Scientist: How does a small helical binder hold a surface where oily and aromatic side chains lie among glutamates and lysines? It has to cover the nonpolar parts without stranding a charge. That is the problem at this site, formed by helices and strands of a Dabb family protein from Bacteroidota.

The target sequence, possibly one domain of the protein, is MPSEQLPATKKSTDMKEPFVHAVYFWLKEPENLEARKKFEASIKAFIQQSAYVRSSHIGTPAPTSRPVIDSSYSYSLVVTFDSKEDQDKYQEEPVHLKFIEECKELWEKVVVYDSIVLGNEK

The starting minibinder, 65 residues long, is YSYYELRAELDRFFKAAMGMSKNEYRALKAKYDAAIDRYLAENPPSKKTKKKRRELEMLKAILDV

Predicted structure:
């Protein structure tokens, strides 16, 4: 059968959602347990309450040490959306702004990578 | 904007953002993103500007998390 008929067909290992928003946070005081507790509580509540996040992963650096690995961040957030438009809406959610207000003084640095699945052209 | 004027405007914006309409939020975010970009263009990296530049870059970035 012709597999070349795949304008939006996904393999069994692919993510469902075409849009990925990945954020890495560096805390000003990464050893401060109160700061970590505050960040973790706030980001969990935000992601639970967002109307637009489809899938999420909140993590810390994995225990890997190869030279190419940058494990200098304190936390990662990877969230997925059905579209760029839904990511735009996530940006404006009151719960998103609340998370920022609660946590912005904890952060030394943030980095964001937005990506879209290969072949999702419009 | 001077650095101090811009910083004060941004502080007010963050404090008020949750209560804004979406149109107002978009307009002010665009205004302040542009003001930060202008400051950075007018104040290139140096020992004198390093800290202020990093603070403004951070404030611009945190709205996009």
């Amino acid at each position: 059968m012709p597999s070349e008929q795949l304008p939006a067909t996904k393999k069994s290992t692919d993510m469902k959602e075409p849009f990925v928003h990945a954020v890495y946070f560096w805390l000003k005081e990464p050893e401060n347990l109160e700061a970590r507790k505050k960040f973790e509580a706030s980001i969990k509540a935000f992601i639970q309450q967002s109307a637009y996040v489809r899938s999420s992963h909140i993590g810390t650096p994995a225990p890997t040490s190869r030279p190419v690995i940058d494990s200098s961040y304190s936390y990662s957030l990877v969230v997925t959306f059905d579209s760029k438009e839904d990511q735009d809406k996530y940006q404006e959610e009151p719960v998103h702004l609340k998370f920022i207000e609660e946590c912005k003084e904890l952060w030394e640095k943030v980095v964001v990578y937005d990506s879209i699945v290969l072949g999702n052209e419009k | 904007y001077s650095y101090y004027e811009l910083r004060a405007e941004l502080d007010r914006f963050f404090k008020a953002a949750m209560g804004m309409s979406k149109n107002e939020y978009r307009a002010l975010k665009a205004k302040y993103d542009a003001a930060i970009d202008r400051y950075l263009a007018e104040n290139p990296p140096s020992k004198k500007t390093k800290k202020k530049r990093r603070e403004l870059e951070m404030l611009k970035a945190i709205l996009d998390v």

Colleague: Every structure and every effect on binding here is a computational judgment from a modelled interface, not a measurement. We compare each candidate with the working design, the best so far.

Scientist: What does Arg26Gln do in the binder's second helix?

Colleague: It is predicted to weaken binding. Arg26 lies against the target's Glu92 and forms a salt bridge with it. Gln still touches that glutamate and hydrogen-bonds to it, but a neutral amide probably makes a poorer partner.

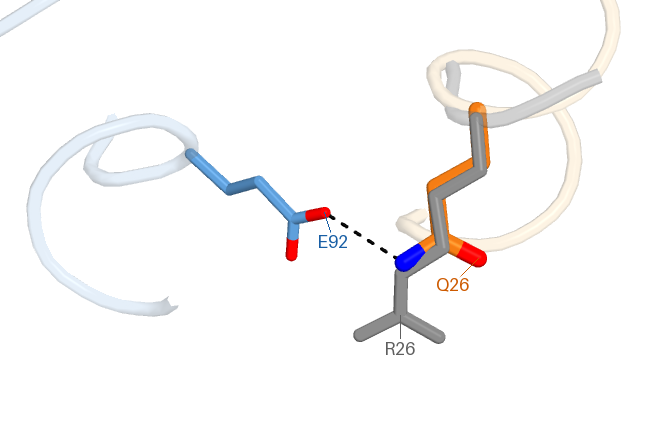
Arg26Gln beside the target's Glu92, with the old side chain gray, the new one orange and target residues blue. Each close-up shows one of several predicted models, with close polar atoms joined by dashes; the text goes by what most predictions agree on, which may be fewer bonds.

Scientist: And Leu63Gln+Val65Glu, at the end of the third helix?

Colleague: That candidate is predicted to bind far more weakly. The binder's Leu63 only grazes the target, but its terminal Val65 sits in a pocket of target residues Val23, Phe25, Phe99, Ile100, Trp107 and Val110, with its backbone hydrogen-bonded to His21 and Tyr90. The candidate has no reliable placement. Burying a carboxylate there is a plausible cause, though the two changes aren't separated.

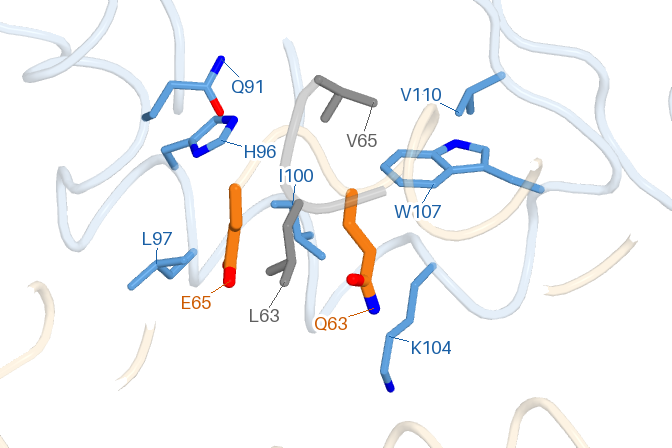
Leu63Gln+Val65Glu laid onto the earlier pose, near target residues including Ile100, Trp107 and Val110.

Scientist: What about Lys50Glu+Asp64Glu?

Colleague: The pair is computed to be favorable and enters the working design. Binder position 50, in the third helix, has no lasting target contact with either residue, and position 64 keeps its backbone hydrogen bond to the target's Gln91. The binder's Met18 shifts from Leu97 toward Pro94. None of this clearly explains the gain or assigns it to either change.

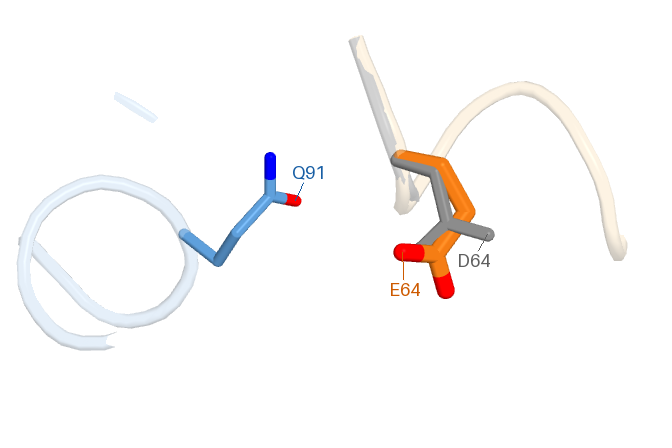
Asp64Glu beside the target's Gln91.

Scientist: How does Arg26Lys fare?

Colleague: It is predicted to bind worse, so Arg stays. Lys retains both the packing and the salt bridge with the target's Glu92, which suggests that charge alone isn't enough. Arginine's longer reach and flat guanidinium group may meet the carboxylate better.

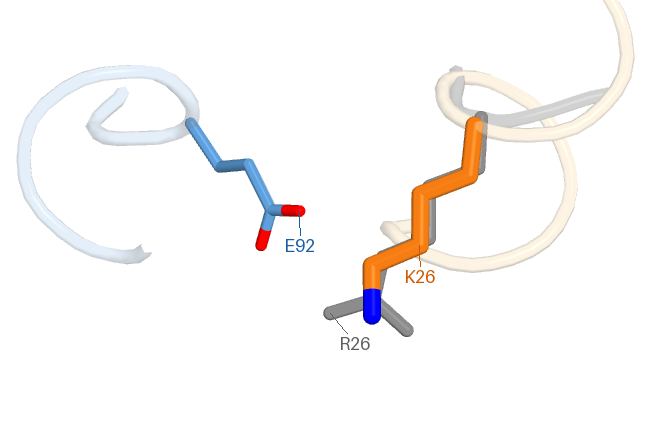
Arg26Lys beside the target's Glu92.

Scientist: And Lys15Glu, in the first helix?

Colleague: Predicted binding is essentially unchanged, and the working design keeps Lys. It only brushes the target's Glu101, while Glu makes no persistent contact. This position seems too peripheral for a charge reversal to matter.

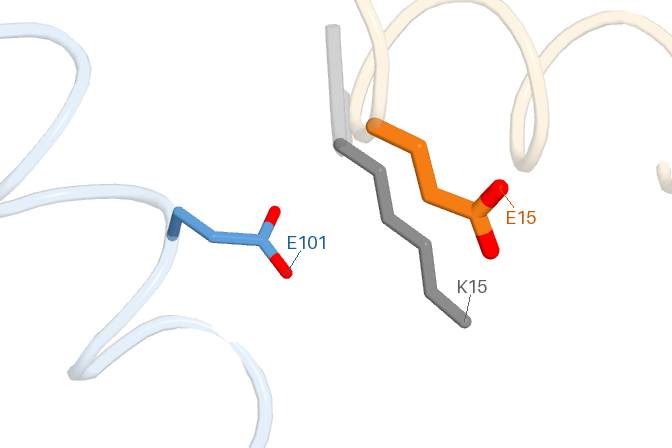
Lys15Glu near the target's Glu101.

Scientist: What happens with Ala17Asn, further along that helix?

Colleague: That is computed to be strongly unfavorable. The binder's Ala17 rests against the target's Leu97. Asn gives up that contact and just skims Glu101, while the neighboring Met18 loses the target's Lys98. A larger, polar group presumably fits badly where a methyl meets a leucine.

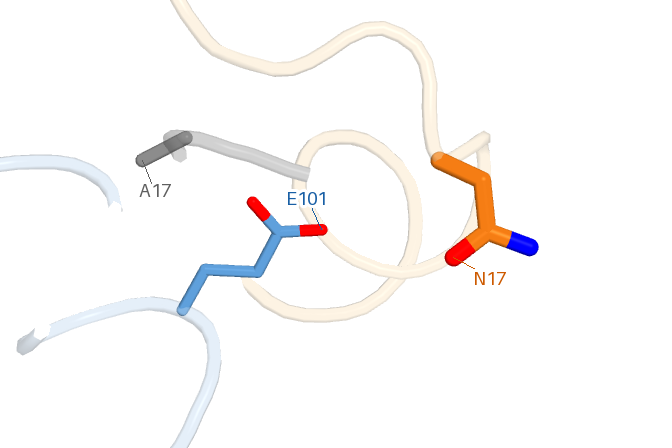
Ala17Asn near the target's Glu101, with the old binder laid onto the new pose.

Scientist: What of Lys15Tyr+Arg26His?

Colleague: Together they are predicted to impair binding. Tyr15 finds no stable partner on the target. His26 touches and hydrogen-bonds to Glu92 but lacks the salt bridge. That loss is the likelier cause, given the other changes at 26, although the tyrosine may contribute.

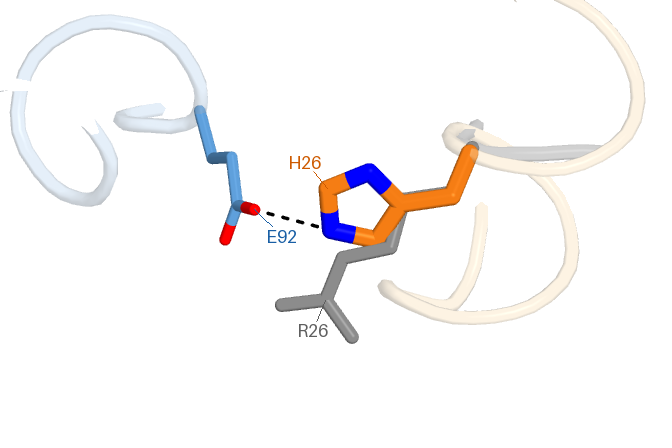
Arg26His beside the target's Glu92.

Scientist: And Lys22Phe+Leu63Gln?

Colleague: The prediction is much weaker binding. In the second helix, Lys22 hardly reaches the target's Glu92, whereas Phe lies across Glu92, Glu93 and Pro94. Meanwhile the binder's Arg26 loses its packing against Glu92, and Met18 loses Pro94. Gln63 remains marginal and no longer brushes Leu97. The ring may crowd out useful neighbors, but Gln63 could share the blame.

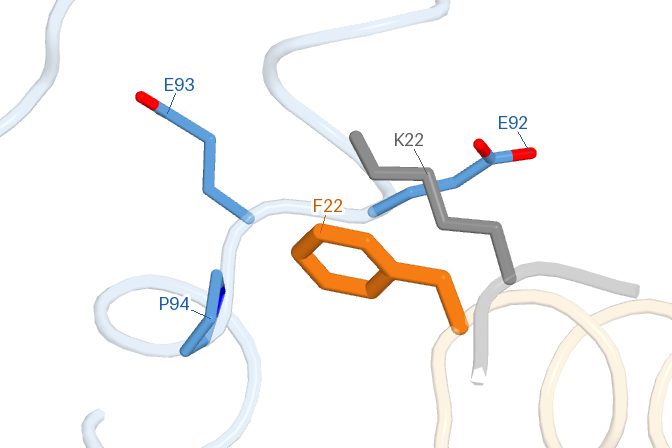
Lys22Phe with the target's Glu92, Glu93 and Pro94.

Scientist: What does Leu63Gly do alone?

Colleague: It is computed to be unfavorable. Leu63 makes only glancing contact with the target's Gln91, His96, Leu97 and Ile100, and Gly keeps all but Leu97. So small a difference explains little. Glycine may loosen the helix end that positions the binder's Val65.

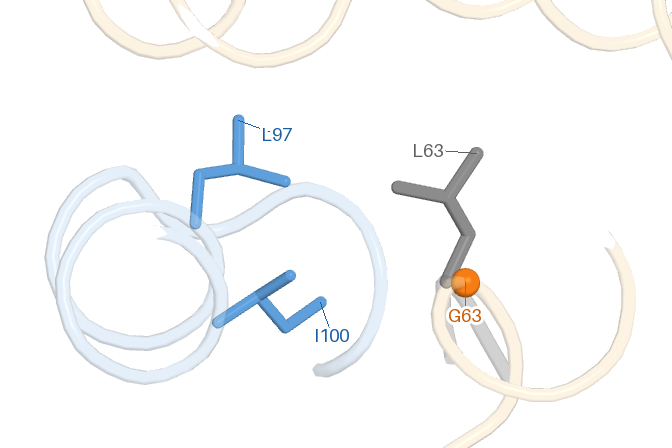
Leu63Gly near the target's Leu97 and Ile100.

Scientist: How about Val65Ser?

Colleague: This candidate is predicted to bind far worse. Ser keeps the backbone hydrogen bonds to the target's His21 and Tyr90, but of the pocket lining it touches only Phe25. The binder's Asp11 also comes close to the like-charged Glu105. A small hydroxyl side chain apparently cannot replace valine's nonpolar filling, even with the backbone held.

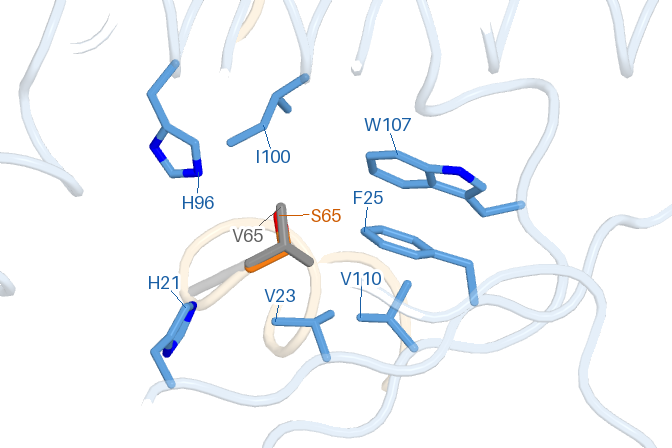
Val65Ser among target residues including His21, Val23, Phe25 and Trp107.

Scientist: And Tyr25Asn, in the second helix?

Colleague: It is predicted to impair binding severely. The binder's Tyr25 spans the target's Glu92 and Leu97. Asn still touches Leu97 and gains a hydrogen bond to the backbone of Glu92, but no longer lies against that residue. The new bond seems a poor trade for a broad aromatic surface.

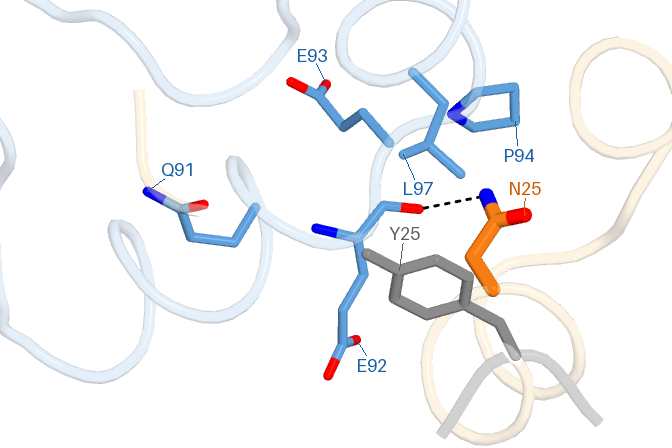
Tyr25Asn with target residues including Glu92, Pro94 and Leu97.

Scientist: What comes of Met18Ala?

Colleague: Tighter binding is predicted, and the working design takes the change. Met18, in the first helix, contacts the target's Pro94 and Lys98. Ala reaches both and Leu97 too, although the binder's Val65 loses touch with Phe99. A short side chain that favors helices may let the two surfaces settle closer, without a flexible methionine to immobilize.

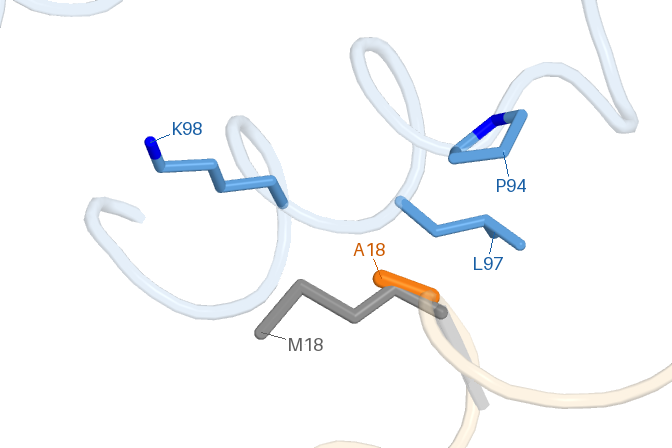
Met18Ala with the target's Pro94, Leu97 and Lys98.

Scientist: And Arg26Tyr?

Colleague: That is computed to be highly unfavorable. Like Gln and His, Tyr touches and hydrogen-bonds to the target's Glu92 with no salt bridge. The contacts don't show why the penalty is larger here, though a rigid, bulky ring may be harder to accommodate.

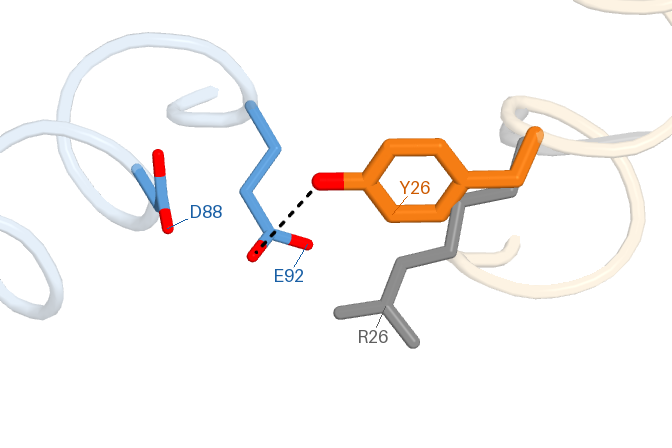
Arg26Tyr near the target's Asp88 and Glu92.

Scientist: What does Phe14Arg do in the first helix?

Colleague: It is predicted to bind much more weakly. The binder's Phe14 lies against the target's Ile100 and Lys104. Arg gains a salt bridge to Glu101, but leaves Ile100 and brings positive charge beside Lys104, which it still touches. The binder's Arg7 also loses its salt bridge to Glu105. Lost nonpolar cover and repulsion probably outweigh the new ion pair.

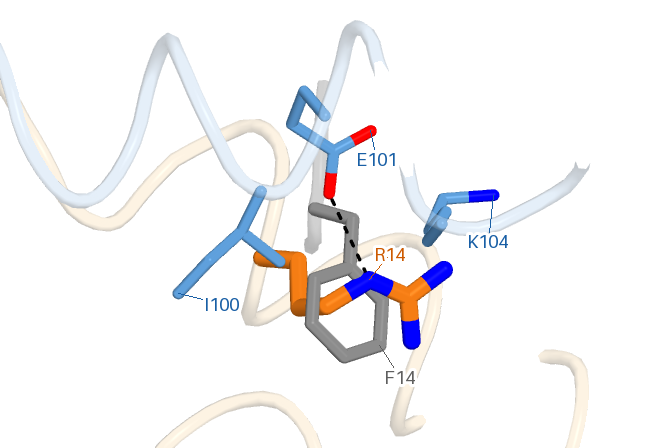
Phe14Arg with the target's Ile100, Glu101 and Lys104.

Scientist: And Phe14Leu+Glu64Ser?

Colleague: That combination is predicted to bind worse. Leu14 keeps the target's Lys104 but misses Ile100, as Arg does. Ser64 preserves the backbone hydrogen bond to Gln91. I suspect the missing ring, though the serine's effect isn't isolated.

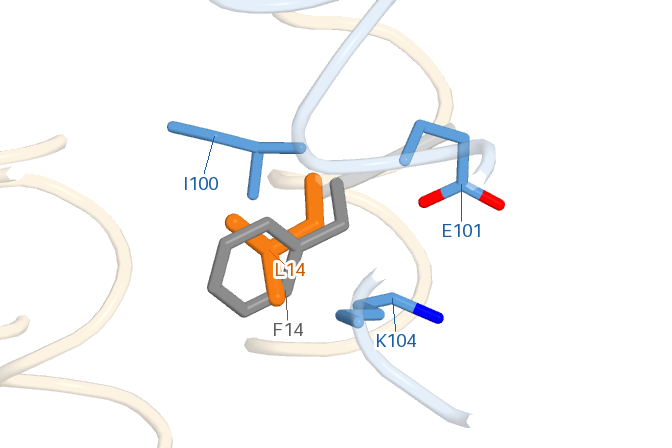
Phe14Leu with the target's Ile100, Glu101 and Lys104.

Scientist: What about Tyr25Glu?

Colleague: Predicted binding is far weaker. Tyr covers the target's Glu92 and Leu97, while with Glu the binder's placement is too uncertain to describe contacts. In the earlier arrangement, a carboxylate would face another acid and a leucine, and neither is likely to welcome it.

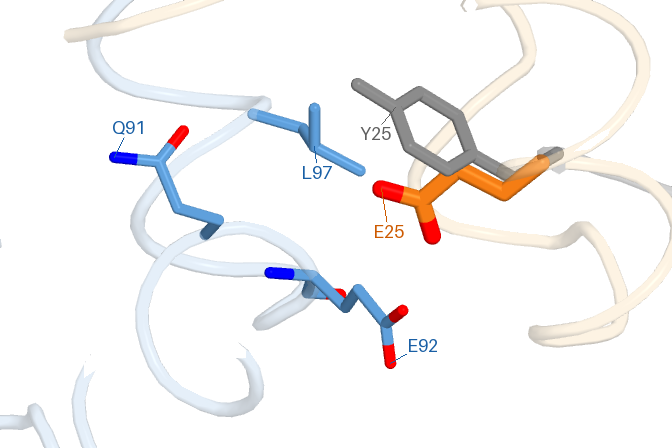
Tyr25Glu near the target's Gln91, Glu92 and Leu97.

Scientist: How does Val65Ile fare?

Colleague: It is computed to be very unfavorable. Ile still touches the target's Trp107 and Val110, but loses Val23, Phe25 and Ile100. Its backbone bonds to Gln91 instead of His21 and Tyr90. One extra methylene seems enough to unseat the terminus, and a new salt bridge from the binder's Asp11 to Lys104 doesn't make up for it.

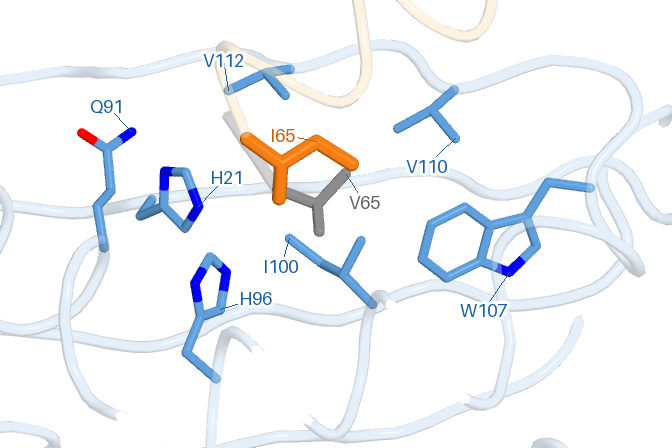
Val65Ile among target residues including His21, Gln91, Trp107 and Val110.

Scientist: And Ala17Gly?

Colleague: The change is predicted to impair binding greatly. Without the methyl group, position 17 scarcely meets the target's Leu97. The binder's Lys22 also loses Glu92, and its Met58 loses Val110. Taken with Asn, this suggests a space suited to alanine, and glycine may weaken the helix as well.

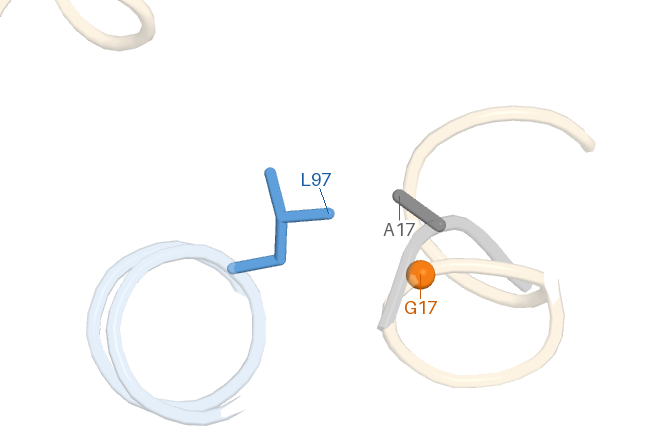
Ala17Gly beside the target's Leu97.

Scientist: What does Ile62Ala do in the third helix?

Colleague: It is predicted to improve binding, so it joins the working design. Ile62 contacts the target's Ile100, Lys104 and Trp107, while Ala keeps only Trp107. However, the binder's Leu59 now reaches Lys104, and Val65 regains Phe99. Less bulk may let the helix seat better, despite Lys22 losing Glu92 and the binder's Arg7 approaching the like-charged Lys104.

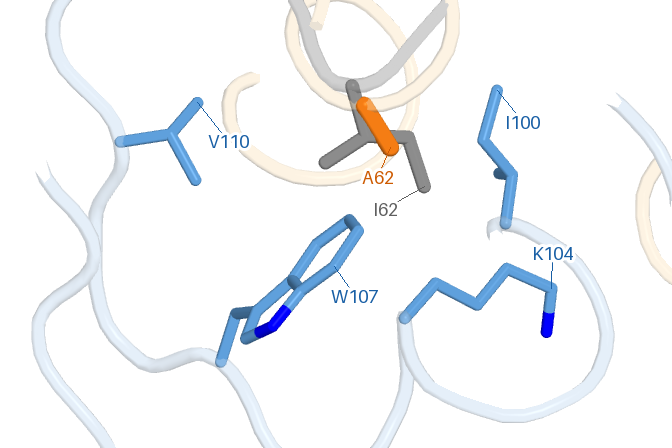
Ile62Ala with the target's Ile100, Lys104, Trp107 and Val110.

Scientist: Which design comes out best overall?

Colleague: The one carrying Met18Ala+Lys50Glu+Ile62Ala+Asp64Glu. It is predicted to bind far more tightly than the starting design, with a confidently modelled interface.

Its sequence is YSYYELRAELDRFFKAAAGMSKNEYRALKAKYDAAIDRYLAENPPSKKTEKKRRELEMLKAALEV

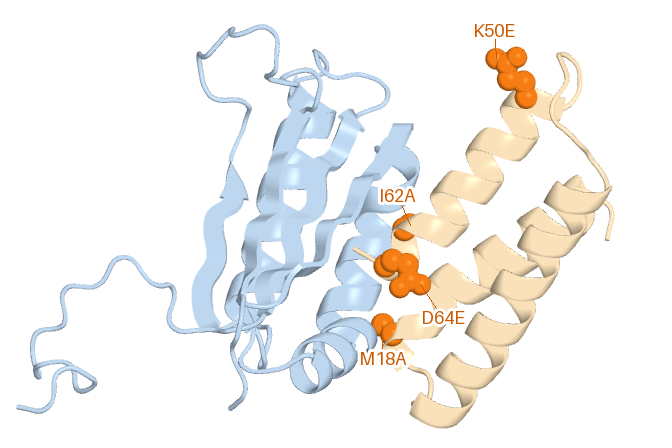
The final complex, with the target pale blue, the binder pale orange and side chains that differ from the start as orange spheres.

Scientist: So what does this target want from a binder?

Colleague: The predictions favor a terminal valine at binder position 65, filling the pocket around the target's Val23, Phe25 and Trp107 while its backbone bonds to His21 and Tyr90. They favor aromatic rings at 14 and 25, with Phe against Ile100 and Lys104 and Tyr across Glu92 and Leu97. Position 26 does best with arginine paired to Glu92, and 17 with alanine against Leu97. Alanine is also preferred to the bulkier starting residues at 18 and 62. Met58 lies along the target from Trp107 to Val110, though no candidate tests it, and the glutamates at 50 and 64 are supported only as a pair.

The same predictions argue against a polar or larger residue at 65, glycine at 17 or 63, and trading nonpolar contact at 14, 17 or 25 for a polar group, even one that gains a hydrogen bond or salt bridge.